The starting design is a nanobody, modelled against a SWIM-type domain-containing protein from Sulfolobaceae. It sits on a largely helical face of the target, making most of its contacts through CDR2.

Target sequence: MLYVSRNGKVRINYLKREDSLLIAKGEVASSSKPNVFHKVEIVYSFEKKYLIRGSCDCEISSFYGICKHQLMLLYVSLRARKKISKTL

Starting design: EVKLVESGGGLVQPGGSLRLSCAASGSSSFLLVMGWYRQTPGKQRDLVADILFDELSFYGDSVKGRFTISRDNTKNTVYLQMNSLKPEDTAVYYCYGSRGFTEEYWGQGTQVTVSS

Co-folded model of the target and the binder:
Amino acid sequence: MLYVSRNGKVRINYLKREDSLLIAKGEVASSSKPNVFHKVEIVYSFEKKYLIRGSCDCEISSFYGICKHQLMLLYVSLRARKKISKTL
Amino acid sequence: EVKLVESGGGLVQPGGSLRLSCAASGSSSFLLVMGWYRQTPGKQRDLVADILFDELSFYGDSVKGRFTISRDNTKNTVYLQMNSLKPEDTAVYYCYGSRGFTEEYWGQGTQVTVSS
Repeated sequence: MLYVSRNGKVRINYLKREDSLLIAKGEVASSSKPNVFHKVEIVYSFEKKYLIRGSCDCEISSFYGICKHQLMLLYVSLRARKKISKTL
Repeated sequence: EVKLVESGGGLVQPGGSLRLSCAASGSSSFLLVMGWYRQTPGKQRDLVADILFDELSFYGDSVKGRFTISRDNTKNTVYLQMNSLKPEDTAVYYCYGSRGFTEEYWGQGTQVTVSS
């Protein structure tokens, strides 16, 4: 586990930048089910400024392909990347 | 297409408090991220705080513990509660919003002055 958001809702297990891509994998707390975390993976393009790939094991992602959990992982990953880089 | 309107700035003594508000209006005016930047003359805008939905917030190091960001999505409004204000907090505070991480919107700015 590389990083946990301040409210504990987002846990980053893997975070790497490869050229213009940010690759993140982690867990995001369910809004509706206490103590449930969804497994989430994303690939974000700094060049295109959107998610080019994402997955989540929630029902919304299974139905629509994208969900708030992916956006939550991205938000934290973009901020944690800077903090992780500063610490190293 | 989205307009951000700030309020709540002004003059306050050191140690005092202010609460900034920023409402988003216009068609499709929901913004994923809303927040606040501040700028002093001759410097770039610095992130003060932002918030994704009403779930996740981030604070600049110099304001952590003193400022609290919050959001009311039913009113499309973000708030910044500023406590224990210092002269160093004197700046123009700009409301900021982002939709889909690609479209950025800025308010006109509100002056906050912390002085005896």

Residues are numbered sequentially along each chain, without an antibody scheme. The binder's Val33, Asp50, Leu52 and Leu56 gather around target Tyr75, while binder Glu55 pairs with target Lys9 and Lys68. Every structure and outcome here is computed, and nothing is measured in a lab. All edits are to the binder, each made on the best version so far, the working design.

Problem: Phe53 in CDR2 rests on target Lys68, and Phe101 in CDR3 on target Leu71 and Leu74. Does the F53L, F101I design retain, exceed or fall short of the starting design's binding?

Solution: It is predicted to fall far short, with no reliable placement on the target. Smaller side chains may cover these surfaces poorly, though neither edit can be blamed alone.

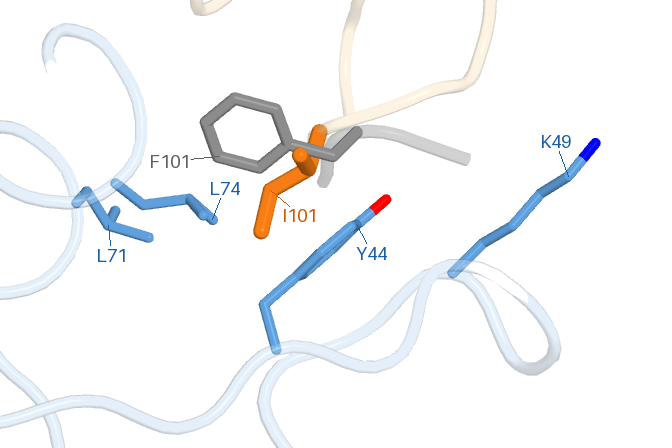
F101I near target Tyr44, Lys49, Leu71 and Leu74, with the old side chain gray, the new one orange and the target blue. In every panel, a dashed line is a polar contact in that particular model; the discussion ignores those that don't recur across predictions.

Problem: Leu56 in CDR2 nestles among target Val10, Met72, Tyr75 and Val76. Would L56G change binding?

Solution: Yes, predicted binding is far weaker, and the pose becomes uncertain. Glycine probably leaves this hydrophobic pocket empty.

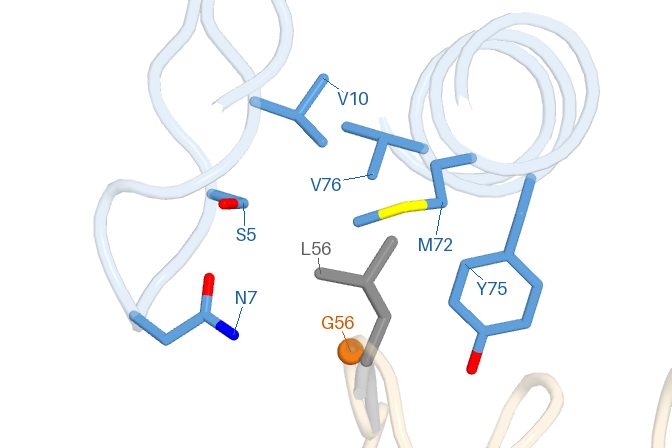
L56G, overlaid on the earlier pose, with target Val10, Met72, Tyr75 and Val76.

Problem: Ser57 in CDR2 only grazes target Arg6 and Tyr75. Does S57T improve or worsen binding?

Solution: Neither; the prediction looks neutral, so serine stays. Threonine hydrogen-bonds to target Arg6, but this peripheral bond seems to add little.

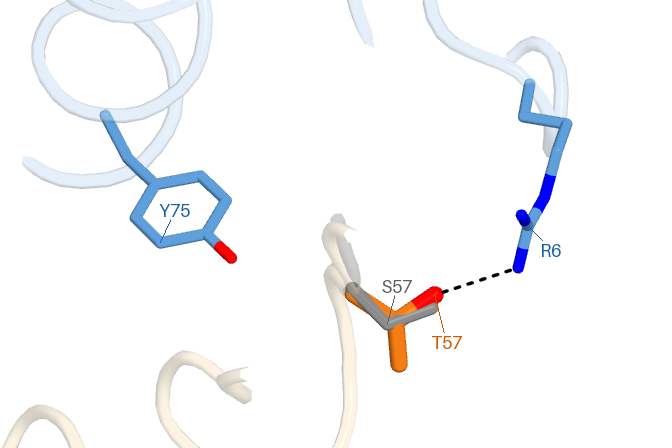
S57T beside target Arg6 and Tyr75.

Problem: Ile51 in CDR2 brushes target Tyr75. Would I51M make the binder better?

Solution: Probably, yes; it is predicted to be better and joins the working design. Methionine also just brushes Tyr75. Elsewhere, binder Phe101 gains target Leu51 while binder Thr102 loses target Lys49. These contacts do not clearly explain the gain.

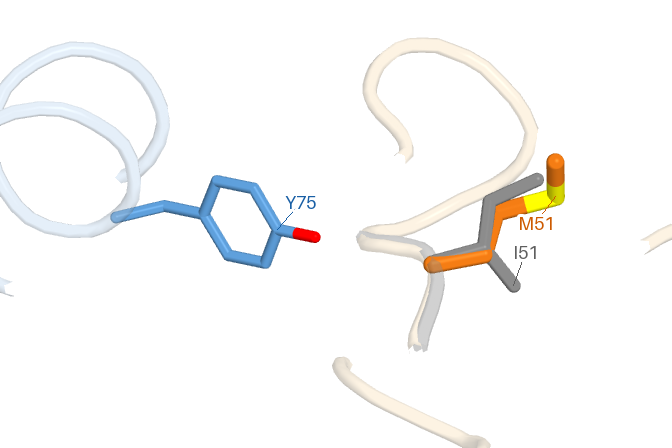
I51M beside target Tyr75.

Problem: Phe58 in CDR2 lies against target Arg79 and makes a backbone hydrogen bond with target Tyr75. Does F58W retain, exceed or fall short of the working design's binding?

Solution: It far exceeds it in the prediction and is carried forward. Tryptophan keeps both interactions and also reaches target Tyr3, Ala80 and Lys83. Its broader ring likely covers surface that phenylalanine leaves exposed.

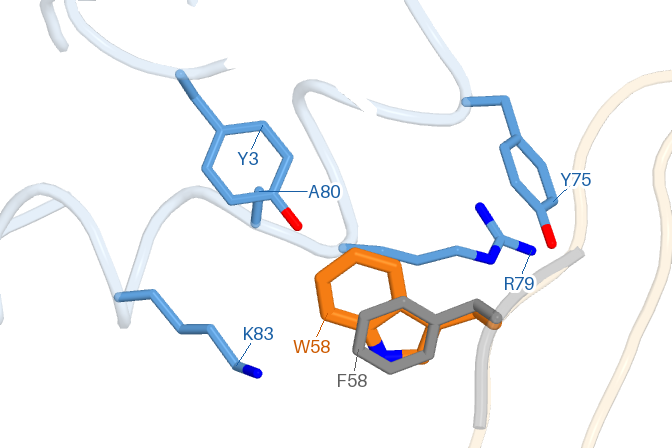
F58W among target Tyr3, Tyr75, Arg79, Ala80 and Lys83.

Problem: Gly100 in CDR3 has no steady partner on the target. Would G100F change binding?

Solution: No, predicted binding is essentially unchanged, so glycine stays. The ring merely skims target Lys49. Binder Phe101 trades target Tyr50 and Leu51 for Tyr75, and binder Thr102 regains Lys49, so gains and losses may cancel.

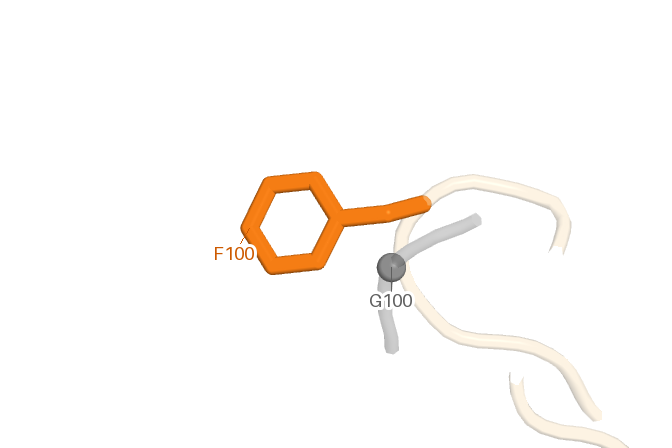
G100F, with no target residue close enough to draw.

Problem: Leu56 still occupies the pocket of target Val10, Met72, Tyr75 and Val76. Does L56M improve or worsen binding?

Solution: It worsens predicted binding. Methionine picks up target Asn7 but loses Val76, suggesting that an unbranched chain fits less snugly.

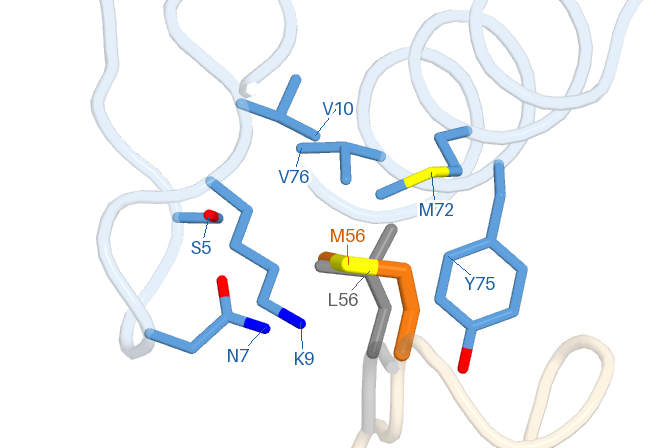
L56M among target Asn7, Val10, Met72, Tyr75 and Val76.

Problem: Would L56F, in that same pocket, make the binder better?

Solution: Probably not; the prediction looks far worse. Phenylalanine keeps leucine's partners and adds target Asn7 and Lys9, but binder Trp58 loses target Tyr3 and its bond with Tyr75. The ring may be too bulky, disturbing its neighbors.

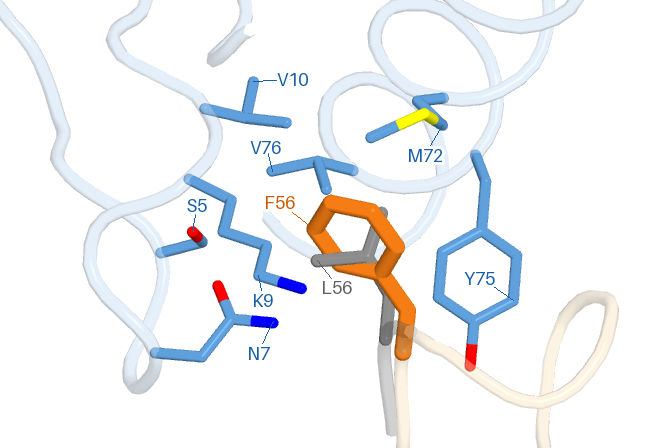
L56F among target Asn7, Lys9, Val10, Met72, Tyr75 and Val76.

Problem: Ser57 now grazes only target Tyr75. Does S57R retain, exceed or fall short of the working design's binding?

Solution: It is predicted to fall short. Arginine also just grazes Tyr75, so contacts do not explain the loss. Added positive charge may be unwelcome on this lysine- and arginine-rich face.

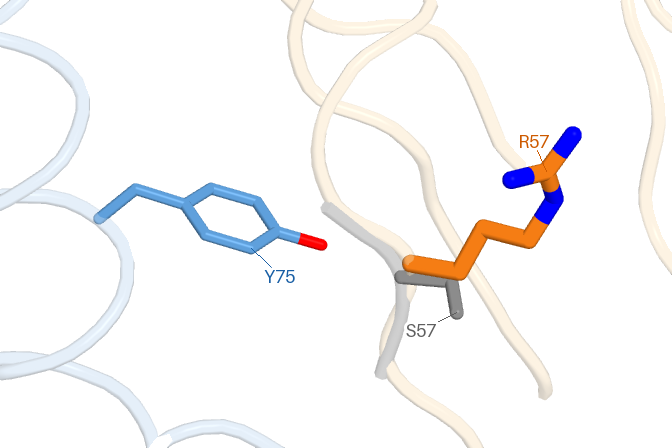
S57R beside target Tyr75.

Problem: Ser57 skims target Tyr75, and nearby Tyr59 now has no steady target contact. Would S57T with Y59D change binding?

Solution: No, the computed result is about the same, and neither edit is kept. Threonine hydrogen-bonds to target Arg6 and aspartate forms a salt bridge with it, while binder Phe101 loses target Leu51. Again, engaging Arg6 seems to earn little.

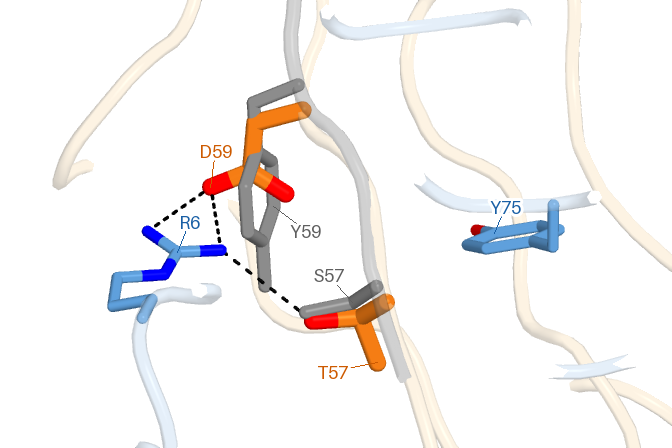
S57T and Y59D with target Arg6 and Tyr75.

Problem: Asp50 in CDR2 lies against target Tyr75, hydrogen-bonds to it through backbone and side chain, and forms a salt bridge with target Arg79. Ser57 grazes Tyr75. Does D50Y with S57F improve or worsen binding?

Solution: The pair greatly worsens predicted binding, leaving no dependable pose. Lost charge and aromatic crowding are both plausible causes.

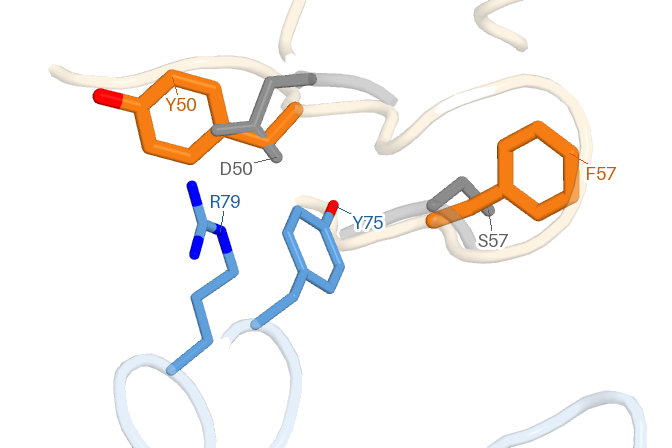
D50Y and S57F, overlaid on the earlier pose, with target Tyr75 and Arg79.

Problem: With Asp50 holding target Tyr75 and Arg79, and Ser57 at the margin, would D50N with S57G make the binder better?

Solution: Probably not; it is predicted to be far worse, again without a settled pose. Asparagine keeps aspartate's shape but cannot form the salt bridge, although glycine may also loosen the loop.

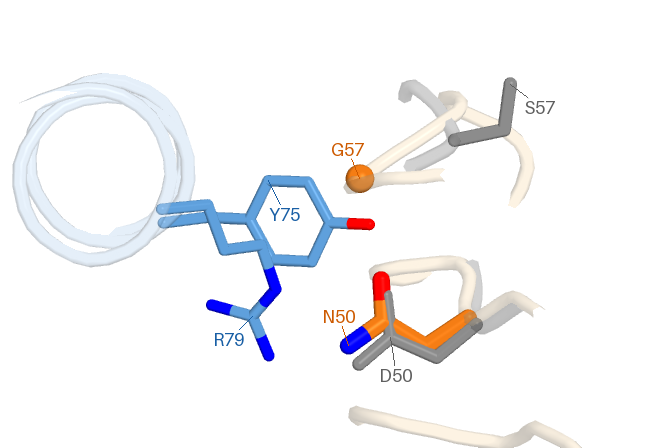
D50N and S57G, overlaid on the earlier pose, with target Tyr75 and Arg79.

Problem: Leu52 in CDR2 presses on target Met72 and Tyr75. Does L52Q retain, exceed or fall short of the working design's binding?

Solution: It falls far short in the prediction, with no trustworthy placement. A polar amide probably suits this hydrophobic surface poorly.

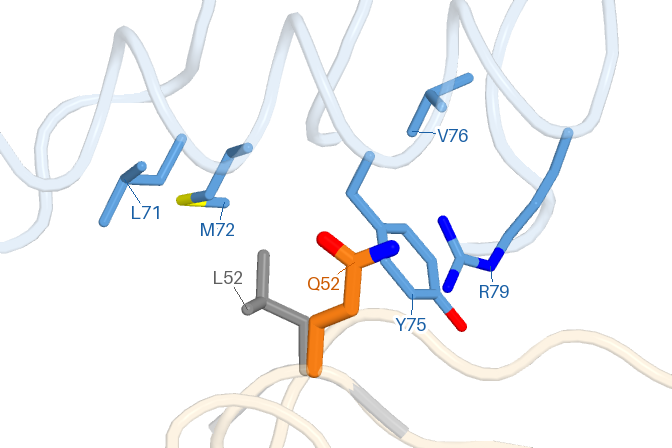
L52Q, overlaid on the earlier pose, with target Leu71, Met72 and Tyr75.

Problem: Asp50 still links target Tyr75 and Arg79. Would D50S alone change binding?

Solution: Yes, predicted binding is far weaker, and the pose is uncertain. This isolates position 50. Every replacement tried there removes the negative charge, which points to the acid's interactions with Arg79 and Tyr75 as an anchor.

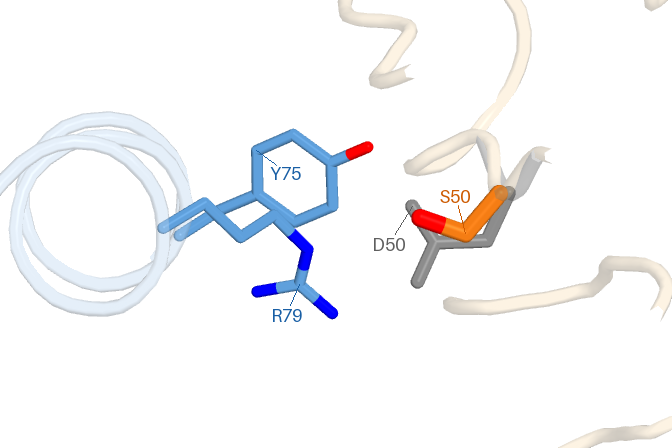
D50S, overlaid on the earlier pose, with target Tyr75 and Arg79.

Problem: Leu32 in CDR1 lightly touches target Leu71, and Gly100 has no steady partner. Does L32H with G100F improve or worsen binding?

Solution: The pair improves predicted binding and joins the working design. Histidine settles on target Leu71, and phenylalanine on target Ile66 and Leu71. Binder Phe101 exchanges target Tyr50 and Leu51 for Tyr75, Leu78 and a backbone hydrogen bond with Tyr44. Since G100F alone looks neutral, histidine may help seat the ring, but L32H is untested alone.

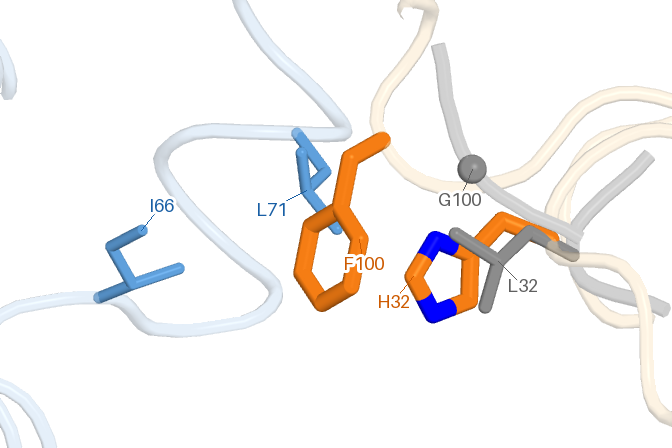
L32H and G100F with target Ile66 and Leu71.

Problem: Ser57 grazes target Tyr75, while Phe101 bonds to target Tyr44 and lies across Leu71, Leu74, Tyr75 and Leu78. Would S57R with F101V make the binder better?

Solution: Probably not; the prediction looks far worse. Arginine still only grazes Tyr75, and valine just skims target Tyr44, Lys49 and Leu74. Binder Trp58 and Phe100 also lose contacts. Valine seems too small, but S57R is unfavorable on its own earlier, so the blame may be shared.

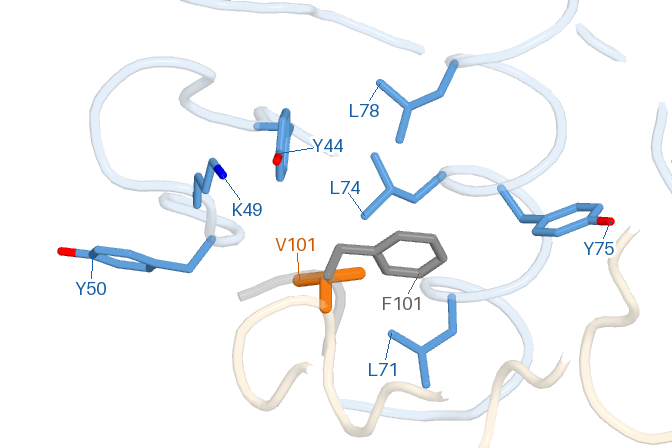
F101V near target Tyr44, Leu71, Leu74, Tyr75 and Leu78.

Problem: Phe100 covers target Ile66 and Leu71. Does F100V retain, exceed or fall short of the working design's binding?

Solution: It is predicted to fall short. Valine only brushes target Lys49, Leu71 and Leu74, and binder Phe101 loses its bond with target Tyr44. With His32 present, the larger ring apparently helps hold CDR3 in place.

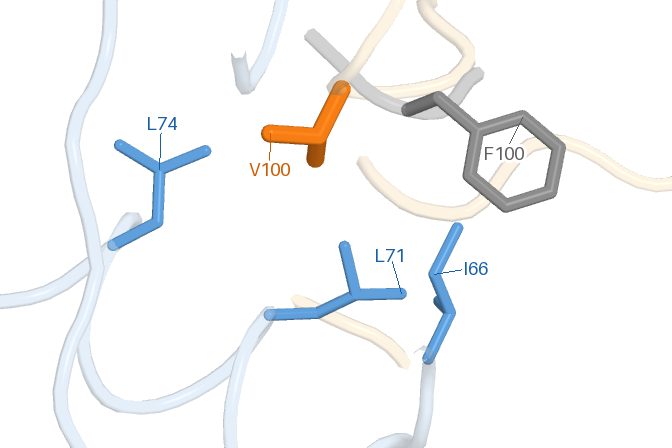
F100V near target Ile66, Leu71 and Leu74.

Problem: Leu52 still rests on target Met72 and Tyr75. Would L52Y change binding?

Solution: Yes, predicted binding is far weaker. Tyrosine keeps both partners and adds target Leu71, but binder His32 and Phe53 lose Leu71, and Phe53 also loses target Lys68. The larger ring likely displaces them.

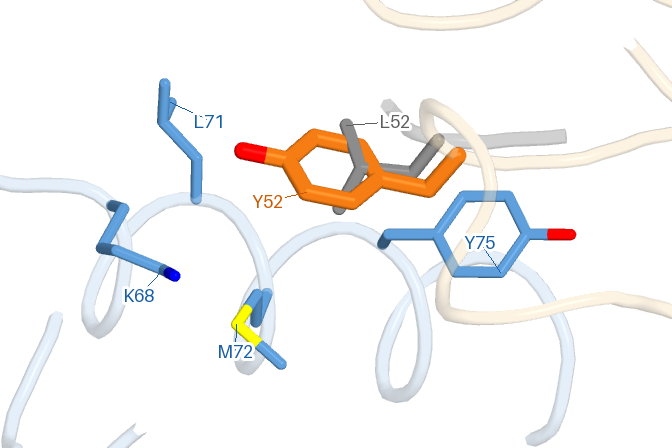
L52Y among target Lys68, Leu71, Met72 and Tyr75.

The best design overall carries L32H, I51M, F58W and G100F. It has a confidently modelled interface and is predicted to bind far better than the start.

Final design: EVKLVESGGGLVQPGGSLRLSCAASGSSSFLHVMGWYRQTPGKQRDLVADMLFDELSWYGDSVKGRFTISRDNTKNTVYLQMNSLKPEDTAVYYCYGSRFFTEEYWGQGTQVTVSS

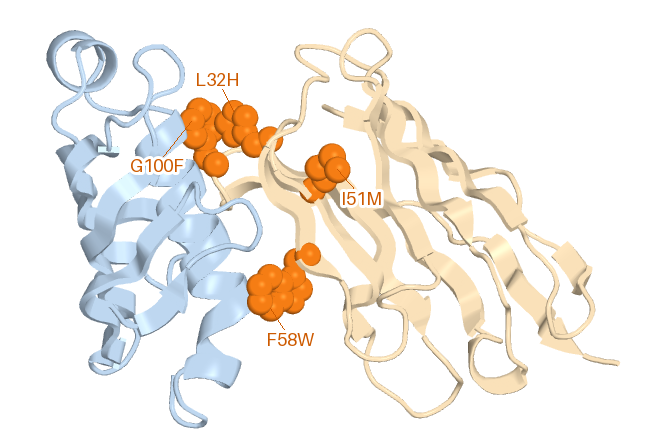
The final complex, with the target pale blue, the binder pale orange and the changed side chains as orange spheres.

The predictions favor a binder built around target Tyr75. They favor aspartate at binder position 50, facing Tyr75 and Arg79, and leucines at 52 and 56, fitted to the hydrophobic surface around target Met72. Rings suit the flanks: tryptophan at 58 reaching target Tyr3 and Lys83, and His32 together with Phe100 over target Leu71. Phe53 and Phe101 seem worth keeping, though neither is changed alone, and methionine is favored at 51 for unclear reasons.

The predictions disfavor losing the acid at 50, resizing 56, placing a polar or bulky residue at 52, shrinking the CDR3 rings and putting arginine at 57. New polar bonds to target Arg6 bring no predicted gain, and extra contacts appear to help only when the neighboring anchors stay seated.